# Side-chain replacements in a minibinder against a Thiothrix DUF5329 protein

The target, a DUF5329 domain-containing protein from Thiothrix: MQRRLGWVFGLWILWSVPAWASDYQQEIKHLLNYIKTTDCDYQRNGLTYTGSEAVVHVQRKYDYFQAKINSAEDFVRLCATKSELTGQAYQVQCPNQAKQTSAAWLLKELQQFRQ

The starting design, an 85-residue minibinder: GLEELRRMKEEVITSFERMNPAEKREYAKQFLAWLRRQARESRRYPAIYAIGARQLEKHIAAGDLGAVYIFFREFFEKMEVKMAE

Folding the sequences together gives this model.
Amino acid sequence: MQRRLGWVFGLWILWSVPAWASDYQQEIKHLLNYIKTTDCDYQRNGLTYTGSEAVVHVQRKYDYFQAKINSAEDFVRLCATKSELTGQAYQVQCPNQAKQTSAAWLLKELQQFRQ
Amino acid sequence: GLEELRRMKEEVITSFERMNPAEKREYAKQFLAWLRRQARESRRYPAIYAIGARQLEKHIAAGDLGAVYIFFREFFEKMEVKMAE
């Protein structure tokens, strides 16, 4: 008798974590795709990468730091901001634009995505 | 040379992945000692070794084994390009 009620209460707990509680995960997915599909040059450790090459590295960092990531801002800070080899900020250079940090570039896109 | 570096990369990455956390920490300390020796003794790439040693020391001190793994990937990526030049 009480096991049936306990299962119903368990279902209430589970469905109280709705899909909107993962909004930052959708933001991270958007930022990963934004990197992947960019025409900009992605620069780290003095090396230049295409968006499709850069996203592989950023995804690898996401996989290894995922337990520490609770927002899209955490993702940018931990995965797409600076080198673990040199501590130097990653850079992005888009056609006909001045170079900017990867962090600034992604946080601007995040702001636009949220609007 | 480059073949030797690629064999070293494979050994480091594969070995690190199989280790438990305590073994990973000790392995990272051994790699740090190797980097410091290269920074003192190598005529080629001394800046990469020295900068790398400082960063790896920080990751070890923080107990951040994920950062250590990413460090290894970035180090060998950089060295492969430098040795191919």
């Amino acid at each position: 008798m009480q096991r049936r009620l306990g299962w119903v209460f368990g279902l209430w707990i589970l469905w109280s974590v709705p899909a909107w509680a993962s909004d930052y995960q959708q933001e991270i997915k958007h930022l990963l795709n934004y990197i992947k599909t960019t025409d900009c040059d992605y620069q780290r450790n003095g090396l230049t990468y295409t968006g499709s090459e850069a996203v592989v590295h950023v995804q690898r960092k996401y996989d290894y730091f995922q337990a520490k990531i609770n927002s899209a801002e955490d993702f940018v800070r931990l995965c797409a901001t600076k080198s673990e080899l040199t501590g130097q900020a990653y850079q992005v250079q888009c056609p006909n634009q001045a170079k900017q940090t990867s962090a600034a570039w992604l946080l601007k896109e995040l702001q636009q995505f949220r609007q | 040379g480059l073949e030797e570096l690629r064999r070293m990369k494979e050994e480091v990455i594969t070995s690190f992945e199989r280790m438990n956390p305590a073994e990973k920490r000790e392995y990272a300390k051994q790699f740090l000692a190797w980097l410091r020796r290269q920074a003192r003794e190598s005529r080629r790439y001394p800046a990469i070794y020295a900068i790398g040693a400082r960063q790896l020391e920080k990751h070890i001190a923080a107990g951040d084994l994920g950062a250590v793994y990413i460090f290894f990937r970035e180090f060998f990526e950089k060295m492969e390009v430098k040795m191919a030049e």

The site on the target combined a helical face (H57, R60, K61, Y64, F65 and K68), strand residues R44, L47 and Y49, and loop residues including N45, S83 to T86 and Y90. The binder met it through its third and fourth helices and the loop between them. All structures and binding outcomes described here were computed, and none was measured.

## Step 1: I51T

Binder I51, in the third helix, rested against target T86. With threonine in its place, the design was a poorer predicted binder, and the replacement was dropped. T51 still touched T86, but its smaller, more polar side chain probably offered less hydrophobic cover.

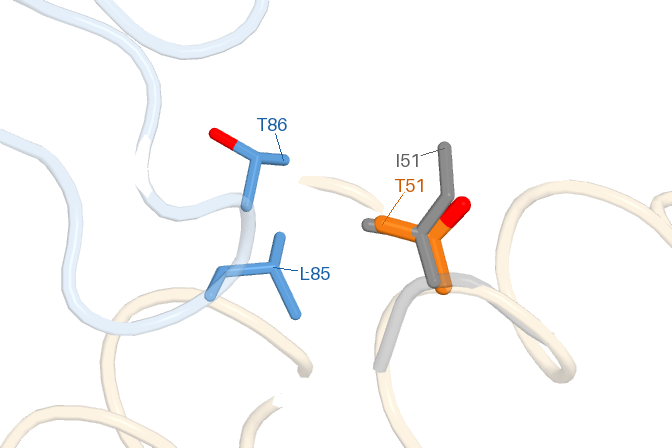
I51T near target L85 and T86, with the old side chain gray, the new one orange and target residues blue, as in the other close-ups. Throughout, dashed lines are the polar contacts of just the one model drawn; some don't hold up in repeat predictions, and the text doesn't count them.

## Step 2: I13L

Binder I13, in the first helix, had no steady contact with the target. Leucine there was expected to reduce affinity sharply and was not kept. The variant could not be placed reliably on the target. Interface contacts did not explain this, although moving the side chain's branch point may have disturbed the binder's own packing.

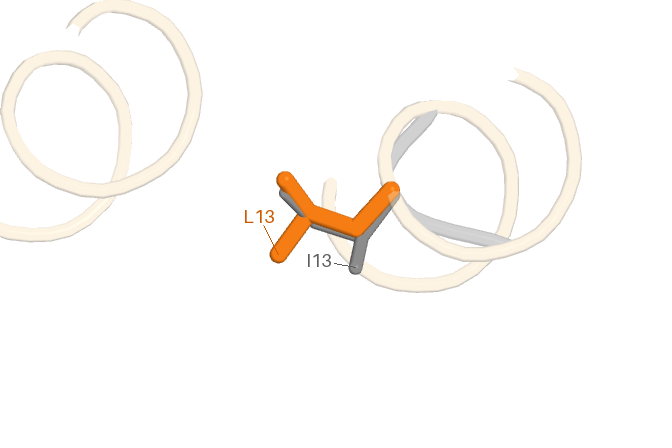
I13L overlaid on the earlier pose, with no target residue close enough to draw.

## Step 3: E77W

In the binder's fourth helix, E77 formed a salt bridge with target R44 and lay against Y49, to which it was hydrogen-bonded. Tryptophan was predicted to be very harmful and was set aside. No dependable complex emerged, plausibly because a bulky, neutral ring could not replace a carboxylate beside the arginine.

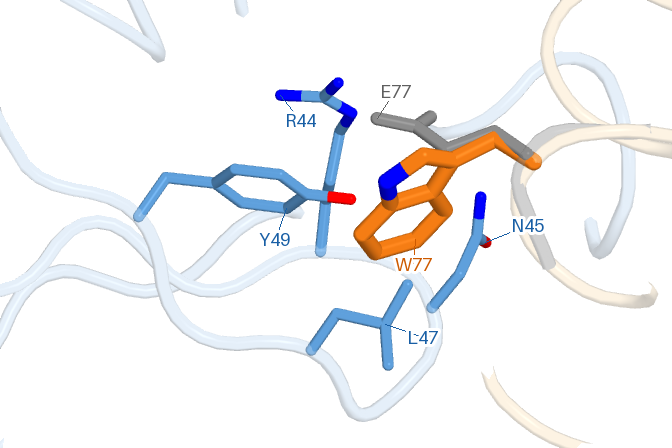
E77W overlaid on the earlier pose, near target R44, N45, L47 and Y49.

## Step 4: F75W

Binder F75, also in the fourth helix, made a hydrophobic contact with target L85. The tryptophan variant was expected to be a much weaker binder, so phenylalanine stayed. Its position on the target was uncertain. The larger indole may have been too bulky for the space beside L85.

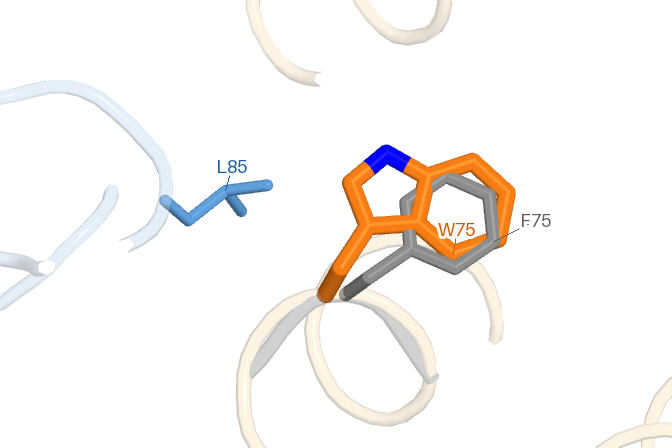
F75W overlaid on the earlier pose, beside target L85.

## Step 5: E77N

Asparagine replaced binder E77, the partner of target R44 and Y49. This was predicted to diminish binding greatly and was discarded. The model found no convincing arrangement of the pair. Asparagine is polar, but it probably lacked both the charge to pair with R44 and the length to reach Y49.

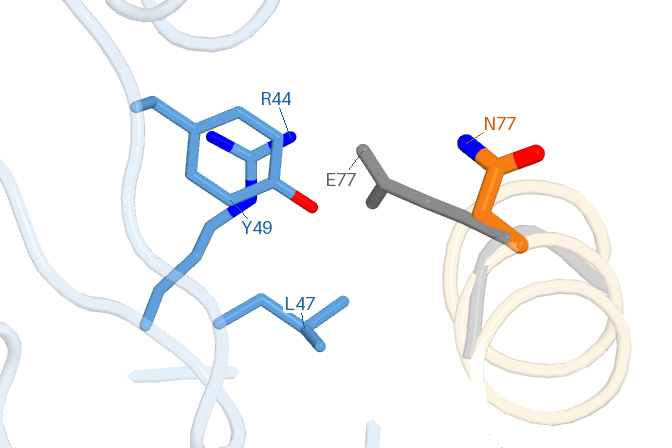
E77N overlaid on the earlier pose, near target R44, L47 and Y49.

## Step 6: E74N

Binder E74 hydrogen-bonded to target N45, H57, S83, Y90 and the backbone of E84, and also lay against L85. With asparagine, the design was a far poorer predicted binder and was not pursued. No reliable binding mode remained. A short, neutral amide seemed unable to sustain a network organized around a carboxylate, which accepts hydrogen bonds from several directions.

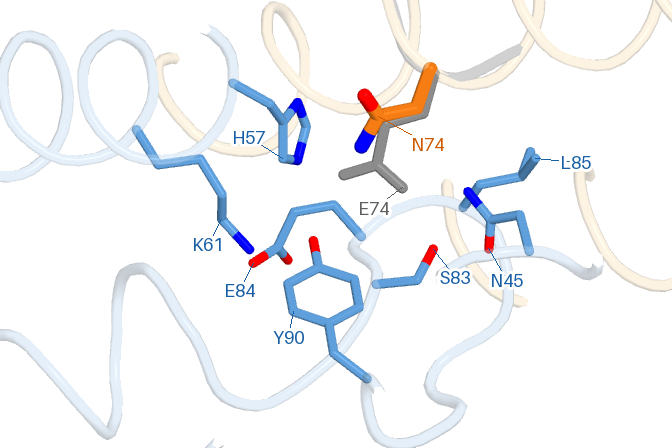
E74N overlaid on the earlier pose, among target N45, H57, S83, E84, L85 and Y90.

## Step 7: E57A

Binder E57, in the third helix, made no lasting contact with the target. Alanine was expected to enhance affinity, and this variant became the working design. A57 had no steady target contact either, so the interface offered no direct explanation. Alanine favors helices and may have steadied the one that presented binder Q55 and H59 to the target loop.

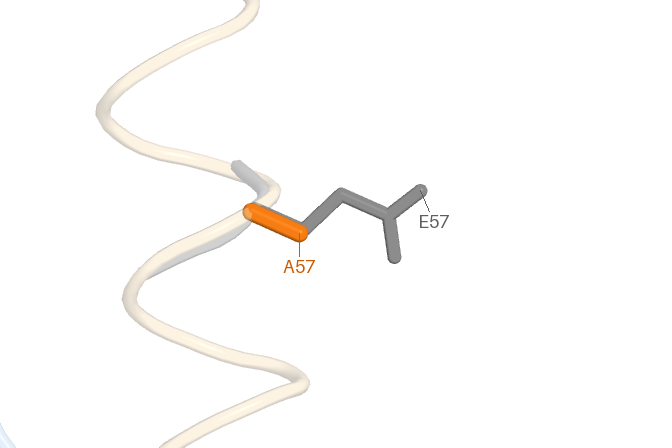
E57A, with no target residue close enough to draw.

## Step 8: F75R

Arginine replaced binder F75, the neighbor of target L85. It was predicted to be strongly harmful, and the working design kept phenylalanine. R75 only grazed L85. Binder E74 lost its hydrogen bonds to target H57 and Y90, binder Q55 gained one to the backbone of target E84, and binder K58 came near the like-charged target K82. The likeliest cause was the exchange of a hydrophobic contact for a charged group poorly suited to leucine.

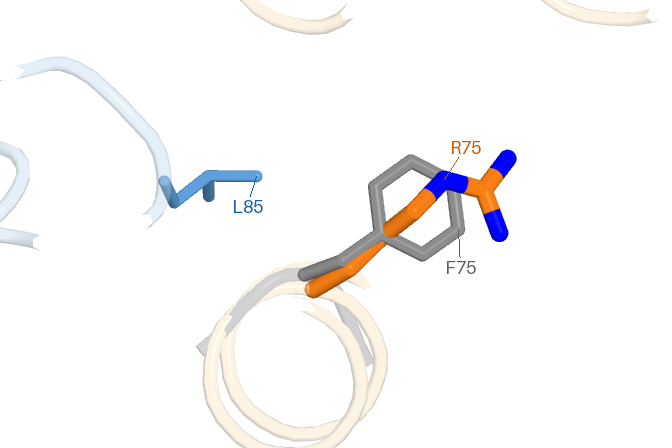
F75R beside target L85.

## Step 9: R73Q

Binder R73, in the fourth helix, lay against target R60, bringing positive charges close together. Glutamine was predicted to be harmless but no better, and was not adopted. Q73 kept the contact without the like-charge pairing. Any repulsion had apparently cost little, perhaps because water screened it.

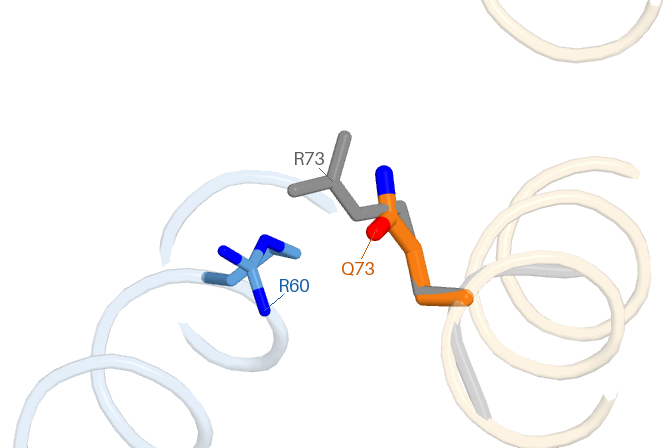
R73Q beside target R60.

## Step 10: E74Y

Tyrosine took the place of binder E74 amid its hydrogen bonds to target N45, H57, S83, E84 and Y90. The variant was expected to be a far weaker binder and was dropped. It yielded no trustworthy complex. The rigid ring probably fitted this polar pocket badly, and its hydroxyl could not stand in for a carboxylate.

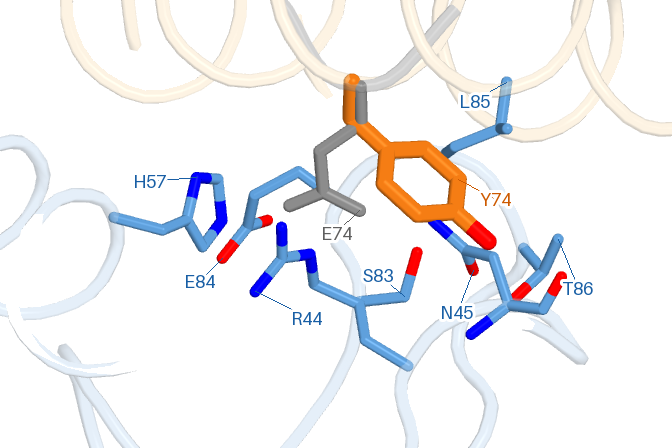
E74Y overlaid on the earlier pose, near target R44, N45, H57 and S83 to T86.

## Step 11: E77Q

Binder E77, paired with target R44 and Y49, became glutamine. The replacement was expected to reduce affinity greatly and was not retained. The binder's placement was again unresolved. Glutamine preserves nearly all of glutamate's size and shape, so this result, together with those for tryptophan and asparagine, pointed to negative charge as the likely requirement.

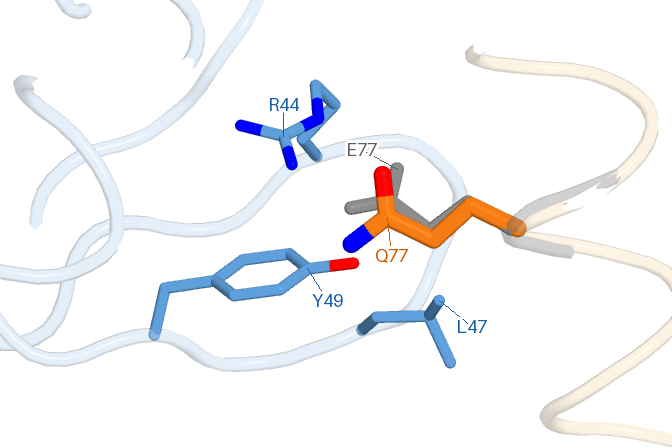
E77Q overlaid on the earlier pose, near target R44, L47 and Y49.

## Step 12: K78L

Binder K78, in the fourth helix, hydrogen-bonded to the backbone of target N45 and touched L85. Leucine was predicted to boost binding and joined E57A in the working design. L78 gave up the hydrogen bond but contacted both L47 and L85 of the target. Nearby, binder E74 lost its hydrogen bond to target H57 and its packing against E84. Bridging the target's leucines with a nonpolar side chain probably outweighed these losses.

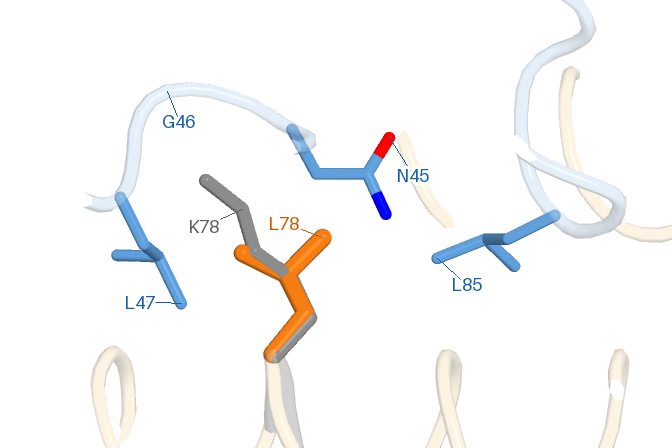
K78L near target N45, G46, L47 and L85.

## Step 13: A67L

Binder A67, early in the fourth helix, sat against target F65. The leucine variant was a much poorer predicted binder, so alanine stayed. L67 kept the contact with F65 and also reached target E84. The added bulk may have crowded a close fit or shielded the acidic E84 from water.

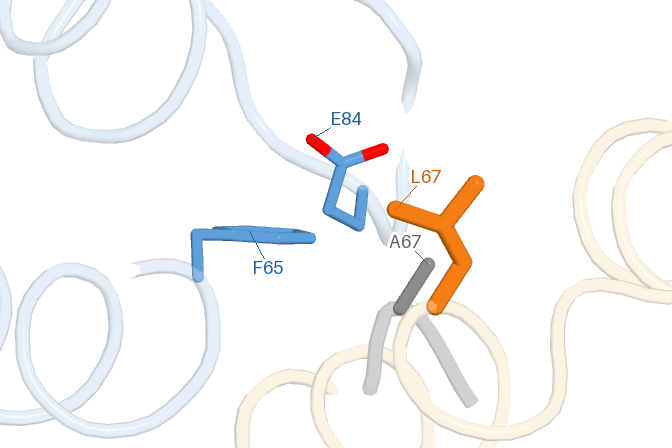
A67L near target F65 and E84.

## Step 14: E74N

Asparagine again replaced binder E74, now in the E57A/K78L background, where the glutamate hydrogen-bonded to target N45, S83, Y90 and the backbone of E84. It was predicted to diminish binding severely and was discarded. As before, no credible complex formed in the model, suggesting that the other replacements had not relieved the dependence on this carboxylate.

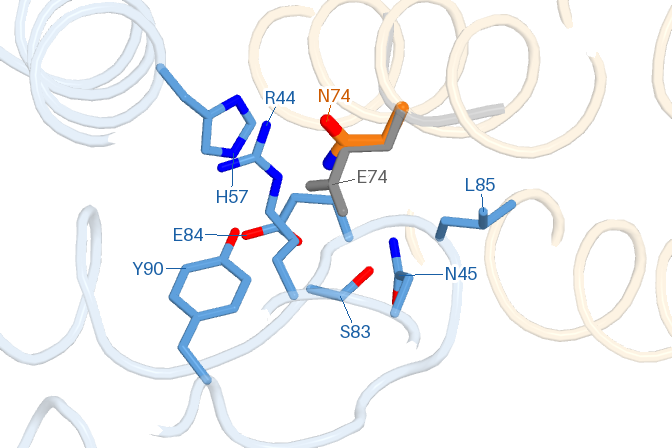
E74N overlaid on the earlier pose, among target R44, N45, H57, S83, E84, L85 and Y90.

## Step 15: F75L

Leucine replaced binder F75 against target L85. It was expected to leave affinity about the same, and the working design was unchanged. L75 preserved the contact, although binder E74 lost its hydrogen bond to target Y90. Considered alongside tryptophan and arginine, leucine suggested that the position needed a moderately sized hydrophobic group, aromatic or not.

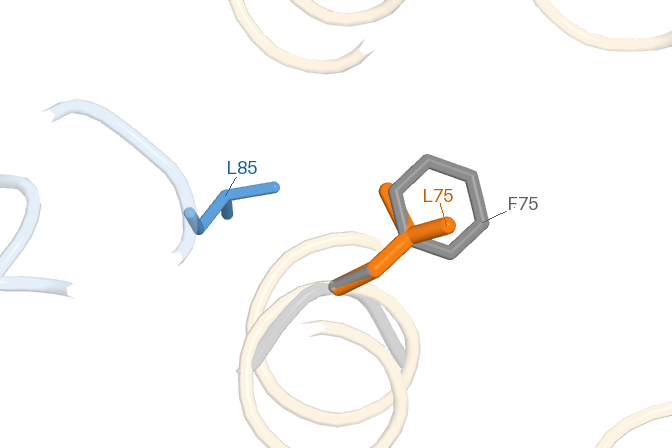
F75L beside target L85.

## Step 16: R73I

Binder R73, still beside the like-charged target R60, became isoleucine. The replacement was predicted to be neutral for binding and was not carried forward. I73 stayed against R60, while binder E74 regained its hydrogen bond to target H57 and added one to the backbone of L85. With charged, polar and nonpolar residues faring alike, position 73 appeared permissive.

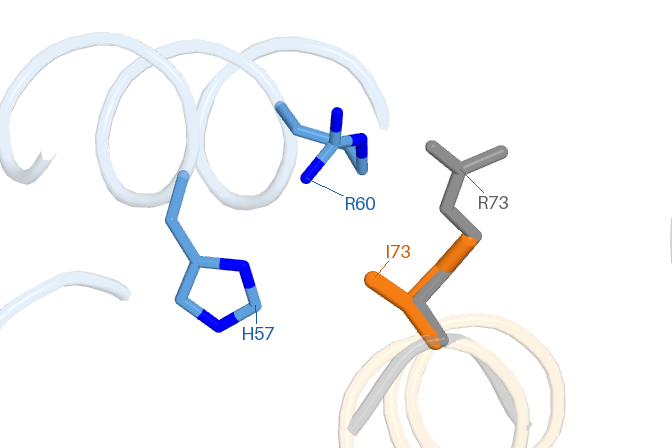
R73I near target H57 and R60.

## The final design

The best design overall was E57A/K78L, which had a confidently modelled interface and was expected to be a much stronger binder than the starting design.

Its sequence: GLEELRRMKEEVITSFERMNPAEKREYAKQFLAWLRRQARESRRYPAIYAIGARQLAKHIAAGDLGAVYIFFREFFELMEVKMAE

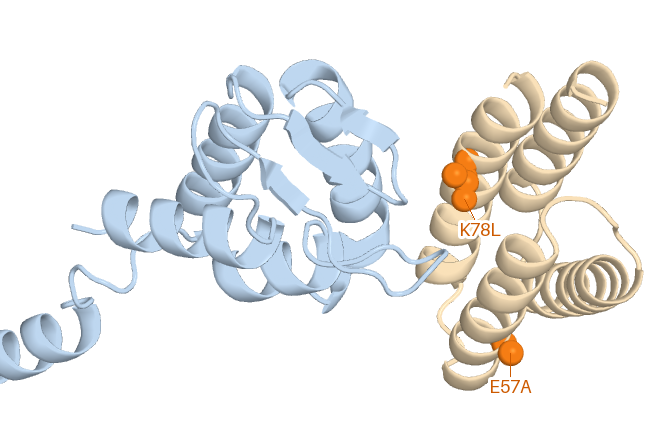
The final complex, with the target pale blue, the binder pale orange and the replaced side chains A57 and L78 as orange spheres.

## What the target wants from a binder

The predictions favored glutamate at binder positions 74 and 77, the former reaching into the polar pocket of target N45, S83, E84 and Y90, and the latter pairing with R44 and Y49. Every neutral substitute tried at either position was predicted to be very harmful, even glutamine at 77.

Around these charges, the predictions favored well-fitted hydrophobic side chains on the binder: leucine at 78 between target L47 and L85, phenylalanine or leucine at 75 against L85, isoleucine over threonine at 51 against T86, and a small alanine at 67 against F65. They argued against tryptophan or arginine at 75 and leucine at 67, whereas position 73 tolerated varied chemistry. Away from the interface, they preferred alanine to glutamate at binder position 57 and isoleucine to leucine at 13, so even residues without steady target contacts called for care.